Biochemist: The target is an SCP2 sterol-binding domain-containing protein from Actinomycetota.

Its sequence: MSYLKNEEEVDTYIAEIFRRSMEHPAVGPKLKKAALKMRVDYTDPDTVMMVDMGSSQVLVGEAADEYPWDVALAMTADDGHKFWLGKLNFTVAMTKGKIRTKGPVTELLKLLPLAKPLFAQYEEILREDGRDDLLNVTR

The starting minibinder: DELDELLRIIRKDFMEDAKDIKEELDDPGERERGVKILLEIMKEYFKALIEDLKEENDDKKQVRKYERKIRKAFRELEREIRKFALGQ

Computed backbone of the complex, before any changes:
């Protein structure tokens, strides 16, 4: 059984850390400057997330599926959740084929180190919503 | 100085990634591919750091000094990662 049950939980938790990252004083300006349109195709649950860094928009579902993108990622929602808990190494996941990419992924890769300061904030999102049950994952 | 502390944090973070590569990828071919991906991430990150430095600073002499320090740190970290994760 997946950690996140449905599209709504992907939106509430995974999409939310991206929304907060764009408001983060050290991270947000770098994302806006990059102005990347990043699409993520999640499975289990099946949904699409779109992060438009230039306009500071995060969309989930049908609206995201129709949105133009520069780079695309595909992974399970469980792996997306583990990543934001700091329990999945992105480089290892790409090497194993757990994260698949399309487009000029190098533009995304240069932003990847900016995620580390946000791992604690993802845990905070979960705790604030009473979802401590989602903190226990296997690596 | 502030750049030295930043570079120390960056080195620590990338070495943690290198540790994960060594521990989670048992096959030598996988380790080599993982290190290649990690070094590409690192290369792009250091490029962005230098570009930010140039945009934020009008003093060309100071920019050249910091750029040299950043490029040296990149080369040293690249060598350290290869030695640690691949035994090279």
């Amino acid at each position: 059984m997946s950690y996140l049950k449905n599209e709504e939980e992907v939106d509430t938790y995974i999409a939310e850390i991206f929304r907060r990252s764009m408001e983060h004083p050290a991270v947000g300006p770098k994302l806006k400057k990059a102005a990347l349109k990043m699409r993520v195709d999640y499975t289990d649950p099946d949904t699409v997330m779109m992060v438009d860094m230039g306009s500071s928009q995060v969309l989930v579902g049908e609206a995201a599926d129709e949105y133009p993108w520069d780079v695309a990622l595909a992974m399970t929602a469980d792996d997306g959740h583990k990543f934001w808990l700091g329990k999945l190494n992105f480089t290892v996941a790409m090497t194993k084929g757990k994260i698949r990419t399309k487009g000029p992924v190098t533009e995304l890769l240069k932003l990847l180190p900016l995620a580390k300061p946000l791992f604690a904030q993802y845990e905070e999102i979960l705790r604030e919503d009473g979802r401590d049950d989602l903190l226990n994952v296997t690596r | 100085d502030e750049l030295d502390e930043l570079l120390r944090i960056i080195r620590k973070d990338f070495m943690e990634d290198a540790k994960d590569i060594k521990e989670e990828l048992d096959d030598p071919g996988e380790r080599e591919r993982g290190v290649k991906i990690l070094l590409e991430i690192m290369k792009e990150y250091f490029k962005a750091l230098i570009e930010d430095l140039k945009e934020e600073n009008d003093d060309k002499k100071q920019v050249r000094k910091y750029e040299r320090k950043i490029r040296k740190a990149f080369r040293e970290l690249e060598r350290e990662i290869r030695k640690f994760a691949l035994g090279q």

Structural biologist: Every structure and change in binding we discuss is predicted, not measured.

Biochemist: Would the binder swap I41→R disrupt binding?

Structural biologist: Yes, predicted binding is severely disrupted. I41 rests against target L109, L112 and P113. Arginine hydrogen-bonds to target T91 but leaves P113, while binder D13 and I21 lose contacts too. A charge probably suits this greasy patch poorly.

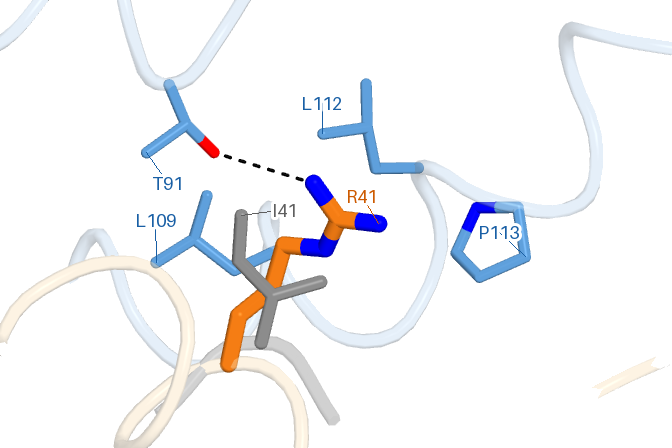
I41→R beside target T91, L109, L112 and P113, with the old side chain gray, the new orange and target residues blue. Throughout, dashed lines are the polar contacts of just the one model drawn; the text goes by what most predictions agree on, which may be fewer bonds.

Biochemist: Would L38→R with I41→L help or hurt?

Structural biologist: Hurt badly, in the model. R38 presses closer to target T91, but L41 trades target L112 and P113 for V105, and binder D13 and E44 lose contacts. Either swap could be responsible.

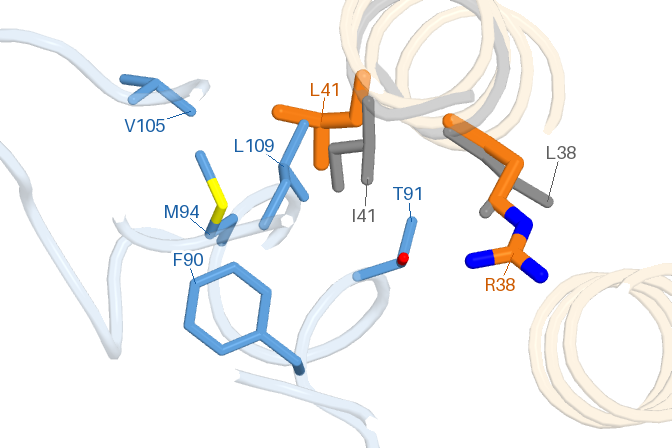
I41→L and L38→R near target T91, V105 and L109, with the old binder overlaid on the new pose.

Biochemist: Is E40→Q with A48→L an upgrade?

Structural biologist: Yes, a predicted upgrade, and this variant becomes the working design. Position 40 grazes target T106 either way, while L48 just reaches target K110, where alanine has no steady contact. Such light contacts neither explain the gain nor single out one swap.

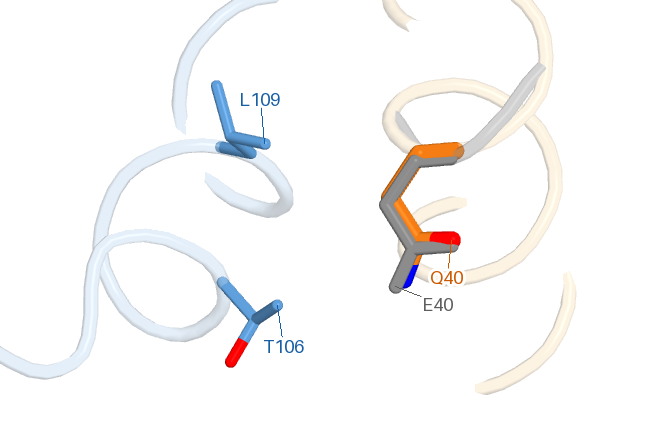
E40→Q beside target T106 and L109.

Biochemist: Would adding E30→K and D52→H disrupt binding?

Structural biologist: Yes, computed binding falls sharply. The new lysine settles against target T95, but histidine forfeits D52's salt bridge to target K30. That loss is a plausible cause, though the swaps aren't separated.

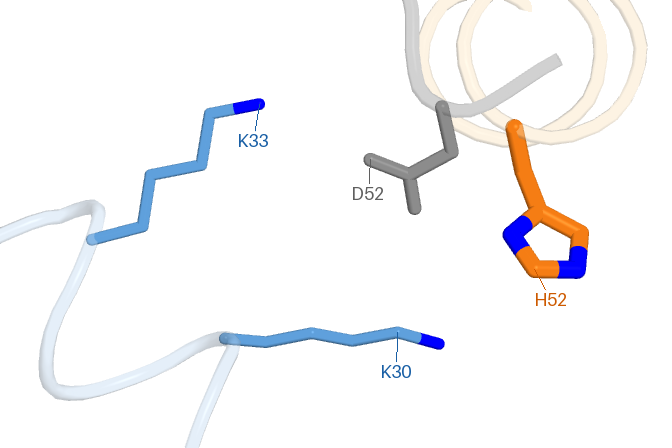
D52→H beside target K30 and K33.

Biochemist: Does E16→Y help or hurt?

Structural biologist: It's predicted to hurt. In the working design, E16 forms a salt bridge with target K116, whereas the bulky, neutral tyrosine finds no lasting partner.

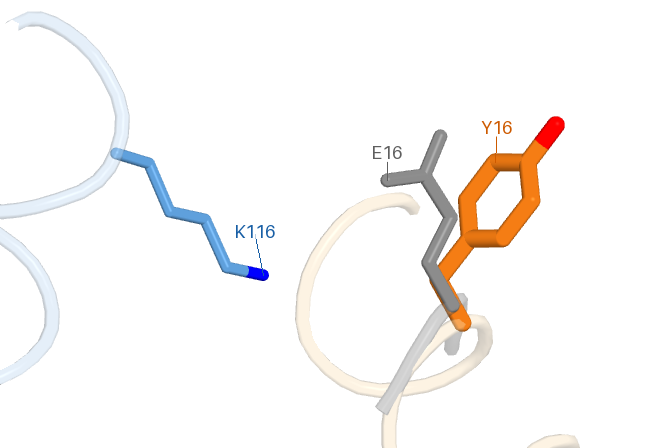
E16→Y beside target K116.

Biochemist: Is E16→A with E55→P an upgrade?

Structural biologist: No, it's modelled as a sideways move. Salt bridges to target K116 and K33 disappear, while binder L48 leans onto target K110, perhaps compensating. Neither bridge seems indispensable, but the swaps aren't kept.

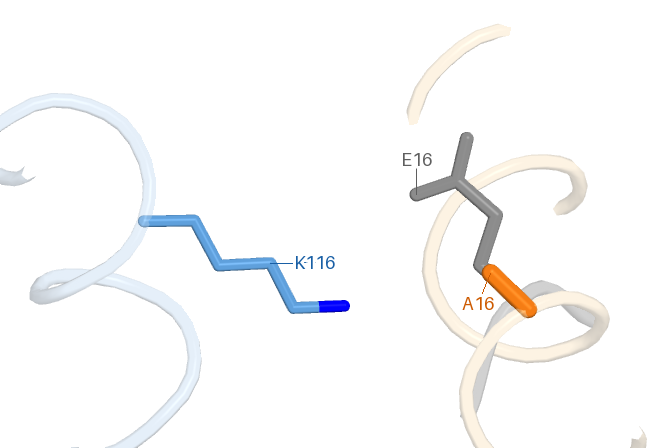
E16→A beside target K116.

Biochemist: Would L25→F disrupt binding?

Structural biologist: Yes, expected binding weakens. Both side chains reach from the binder's loop to target V92, T95 and K96, but binder E24 switches its salt bridge from target R139 to K96. The larger ring may disturb the local fit.

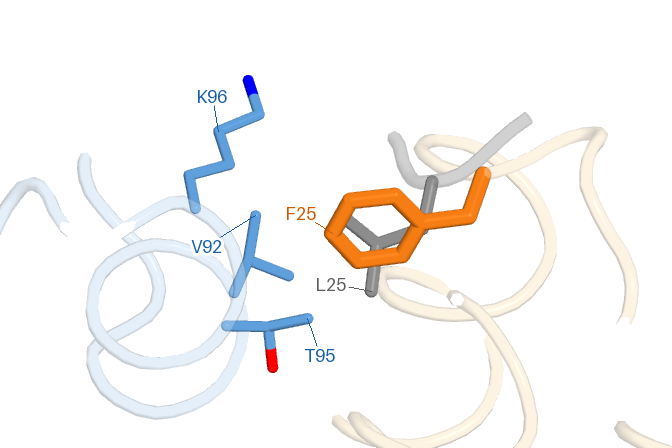
L25→F beside target V92, T95 and K96.

Biochemist: Would D13→N help or hurt?

Structural biologist: Neither, really, by prediction. This first-helix position stays against target K116, exchanging a salt bridge for a backbone hydrogen bond, so its charge looks optional.

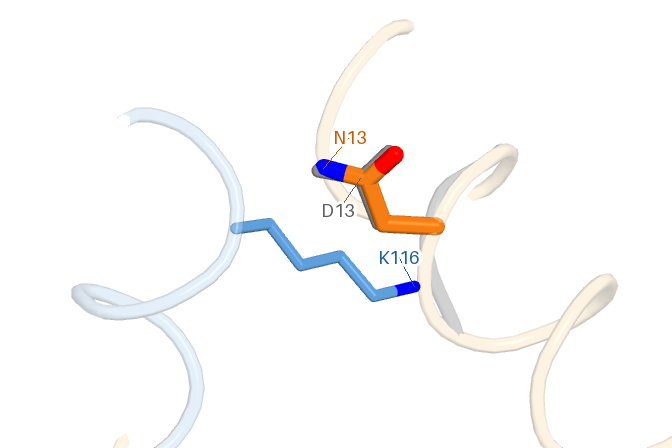
D13→N beside target K116.

Biochemist: Does R33→K improve on the working design?

Structural biologist: No, computed binding stays about level. Lysine retains the positive charge and lies against target T95, which arginine only brushes, to no evident benefit.

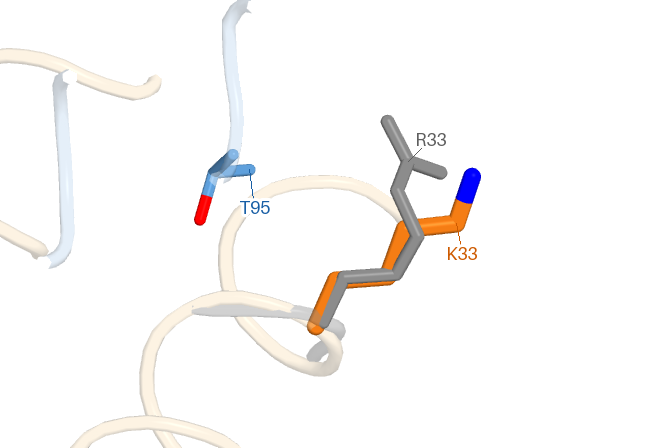
R33→K beside target T95.

Biochemist: Would E16→R disrupt the interaction?

Structural biologist: Yes, it's predicted to weaken. The salt bridge gives way to a positive charge near target K116, and the two probably repel.

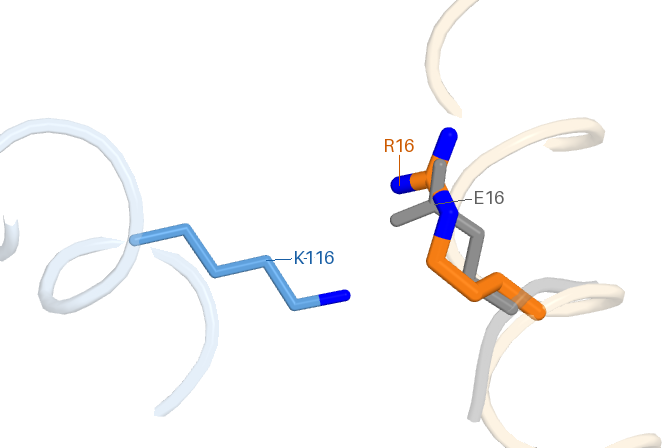
E16→R beside target K116.

Biochemist: Is P28→E helpful or harmful?

Structural biologist: Neither, in the model. At the start of the binder's second helix, neither proline nor glutamate steadily touches the target.

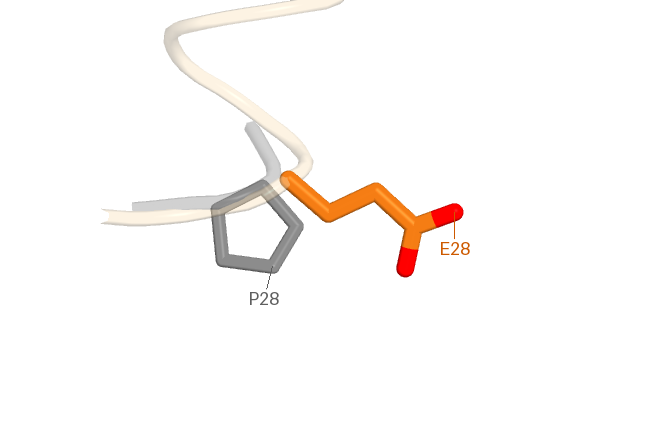
P28→E, with no target residue close enough to draw.

Biochemist: Is G34→H an upgrade?

Structural biologist: No, it's a large predicted downgrade. G34 skims target T91 and T95, so there may be no room for a ring. This variant can't be placed reliably on the target, leaving its contacts unknown.

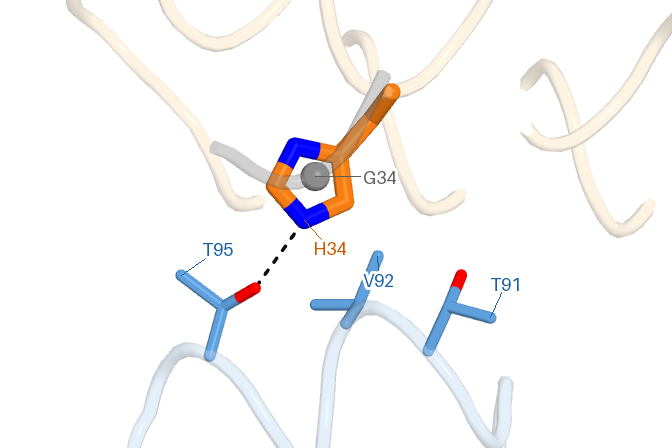
G34→H beside target T91, V92 and T95.

Biochemist: Would E16→A with E44→R disrupt binding?

Structural biologist: Yes, modelled binding suffers. Alanine drops the bridge to target K116, while position 44 stays against target K110 with its charge reversed. Since A16 is tolerated alongside P55, I suspect the arginine, but it isn't isolated here.

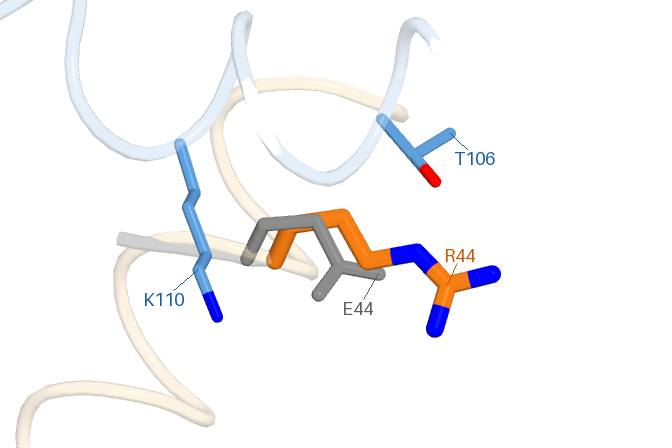
E44→R beside target T106 and K110.

Biochemist: Does E24→S help or hurt?

Structural biologist: It's expected to hurt. At the end of the first helix, serine still touches target V92, but it is short and neutral, and the salt bridge to target R139 goes. That may account for the decline.

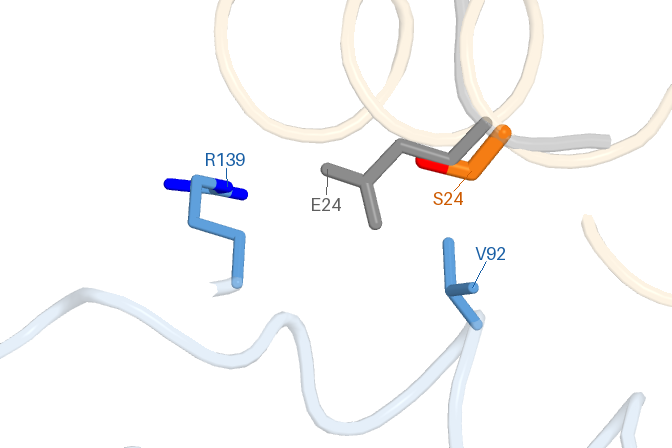
E24→S beside target V92 and R139.

Biochemist: Is L25→M with D52→E a step up?

Structural biologist: No, a predicted step down. E52 preserves the bridge to target K30, but M25 lets go of target K96. Binder I21 also leaves target T91, and new contacts from binder E24 and I37 apparently don't compensate. Neither swap can be blamed individually.

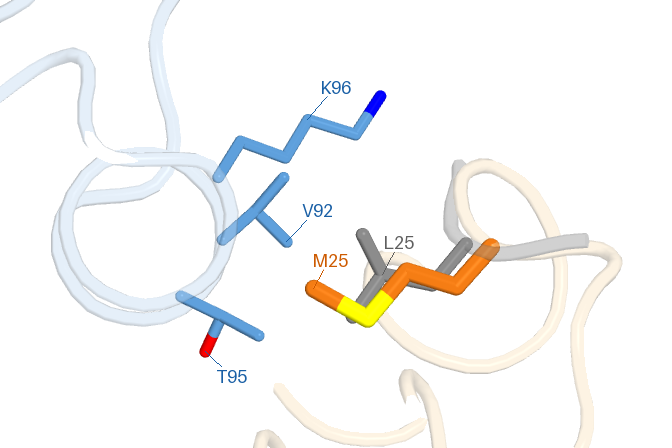
L25→M beside target V92, T95 and K96.

Biochemist: Would L38→I with E44→R disrupt binding?

Structural biologist: Yes, heavily, in the prediction. I38 meets target T91, and R44 bridges to target E107 but sits near the like charge of K110. Binder D20, I21 and L25 each lose a contact, suggesting a wider disturbance.

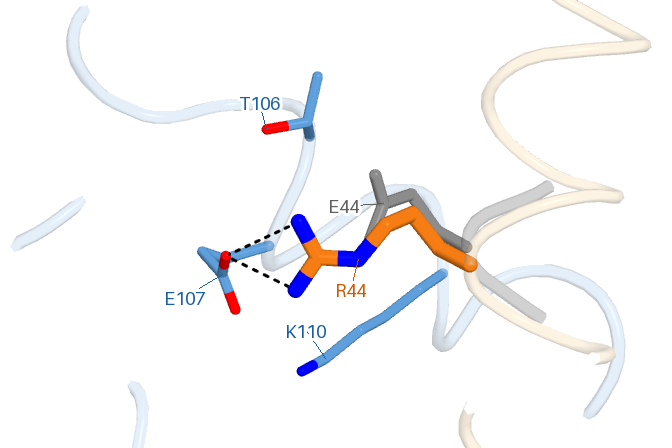
E44→R beside target T106, E107 and K110.

Biochemist: Would I41→W help or hurt?

Structural biologist: Hurt greatly, as computed. Tryptophan keeps target L109 and P113, adds L112 and hydrogen-bonds to L109's backbone. Yet binder D20, I21 and I37 lose target R139, T91 and M94, respectively. Its bulk may pry the neighbouring surfaces apart.

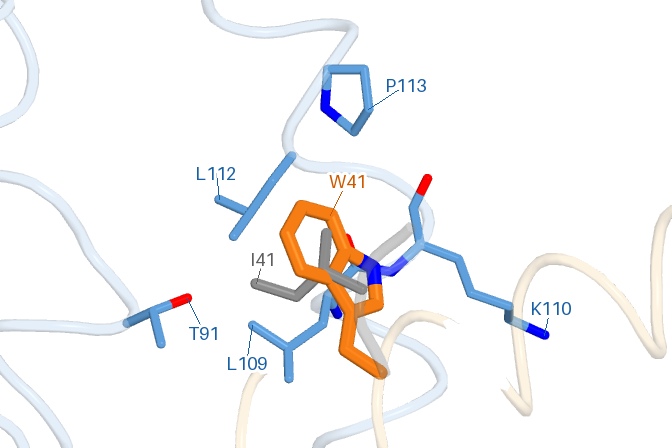
I41→W beside target T91, L109, L112 and P113.

Biochemist: Is G34→A an upgrade?

Structural biologist: No, predicted binding is much the same, so glycine stays. Alanine nestles against target T95, and binder E30 and L48 gain contacts while I21 loses one. A methyl group seems to fit here.

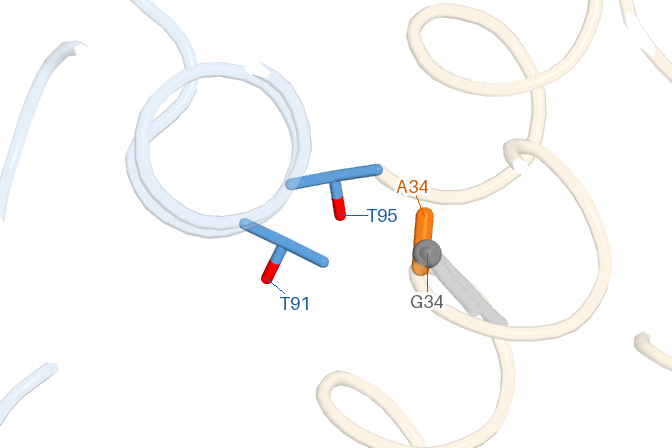
G34→A beside target T91 and T95.

Biochemist: Would E44→G disrupt binding?

Structural biologist: No, it enhances predicted binding and joins the working design. Glutamate lies against target K110, whereas glycine hardly reaches it. Binder L48 now rests on that lysine and binder E30 on target T95, although binder D20 loses its bridge to target R139. Removing the side chain may let the helix seat better, but the same new contacts appear in variants that don't improve.

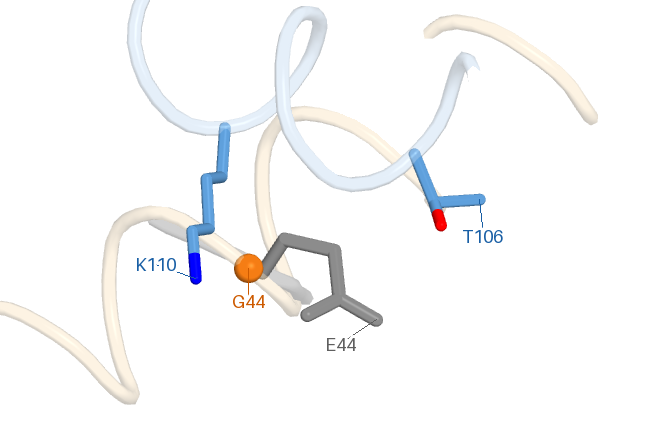
E44→G beside target T106 and K110.

Biochemist: Which design comes out best overall?

Structural biologist: The one carrying E40→Q, A48→L and E44→G, predicted to bind far better than the start.

Its sequence: DELDELLRIIRKDFMEDAKDIKEELDDPGERERGVKILLQIMKGYFKLLIEDLKEENDDKKQVRKYERKIRKAFRELEREIRKFALGQ

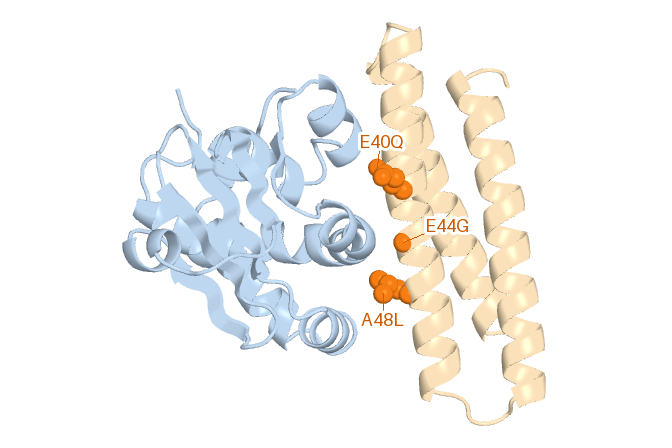
The final complex, with the target pale blue, the binder pale orange and side chains that differ from the start as orange spheres.

Biochemist: So what does this target want from a binder?

Structural biologist: The predictions favor a closely fitted hydrophobic centre. Binder I41 meets target L109, L112 and P113, with binder Y45 also on that proline. Binder I21 and I37 cover target T91 and M94, and binder L25 covers target V92, T95 and K96. Isoleucine at 41 and leucine at 25 fare better than aromatic replacements.

Around that centre, they favor acidic side chains. Binder D13 and E16 pair with target K116, binder D52 with target K30, and binder E55 with target K33, though not every bridge is needed. Binder D17 and D20 hydrogen-bond to target N89. Glutamate beats serine at binder position 24, even though its salt bridge is absent from the final model.

Along the binder's second helix, they favor glycine or alanine at 34, glycine at 44, and Q40 together with L48. They argue against bulk at 34, charge or a large ring at 41, and positive charge facing target K116 or, less certainly, target K110.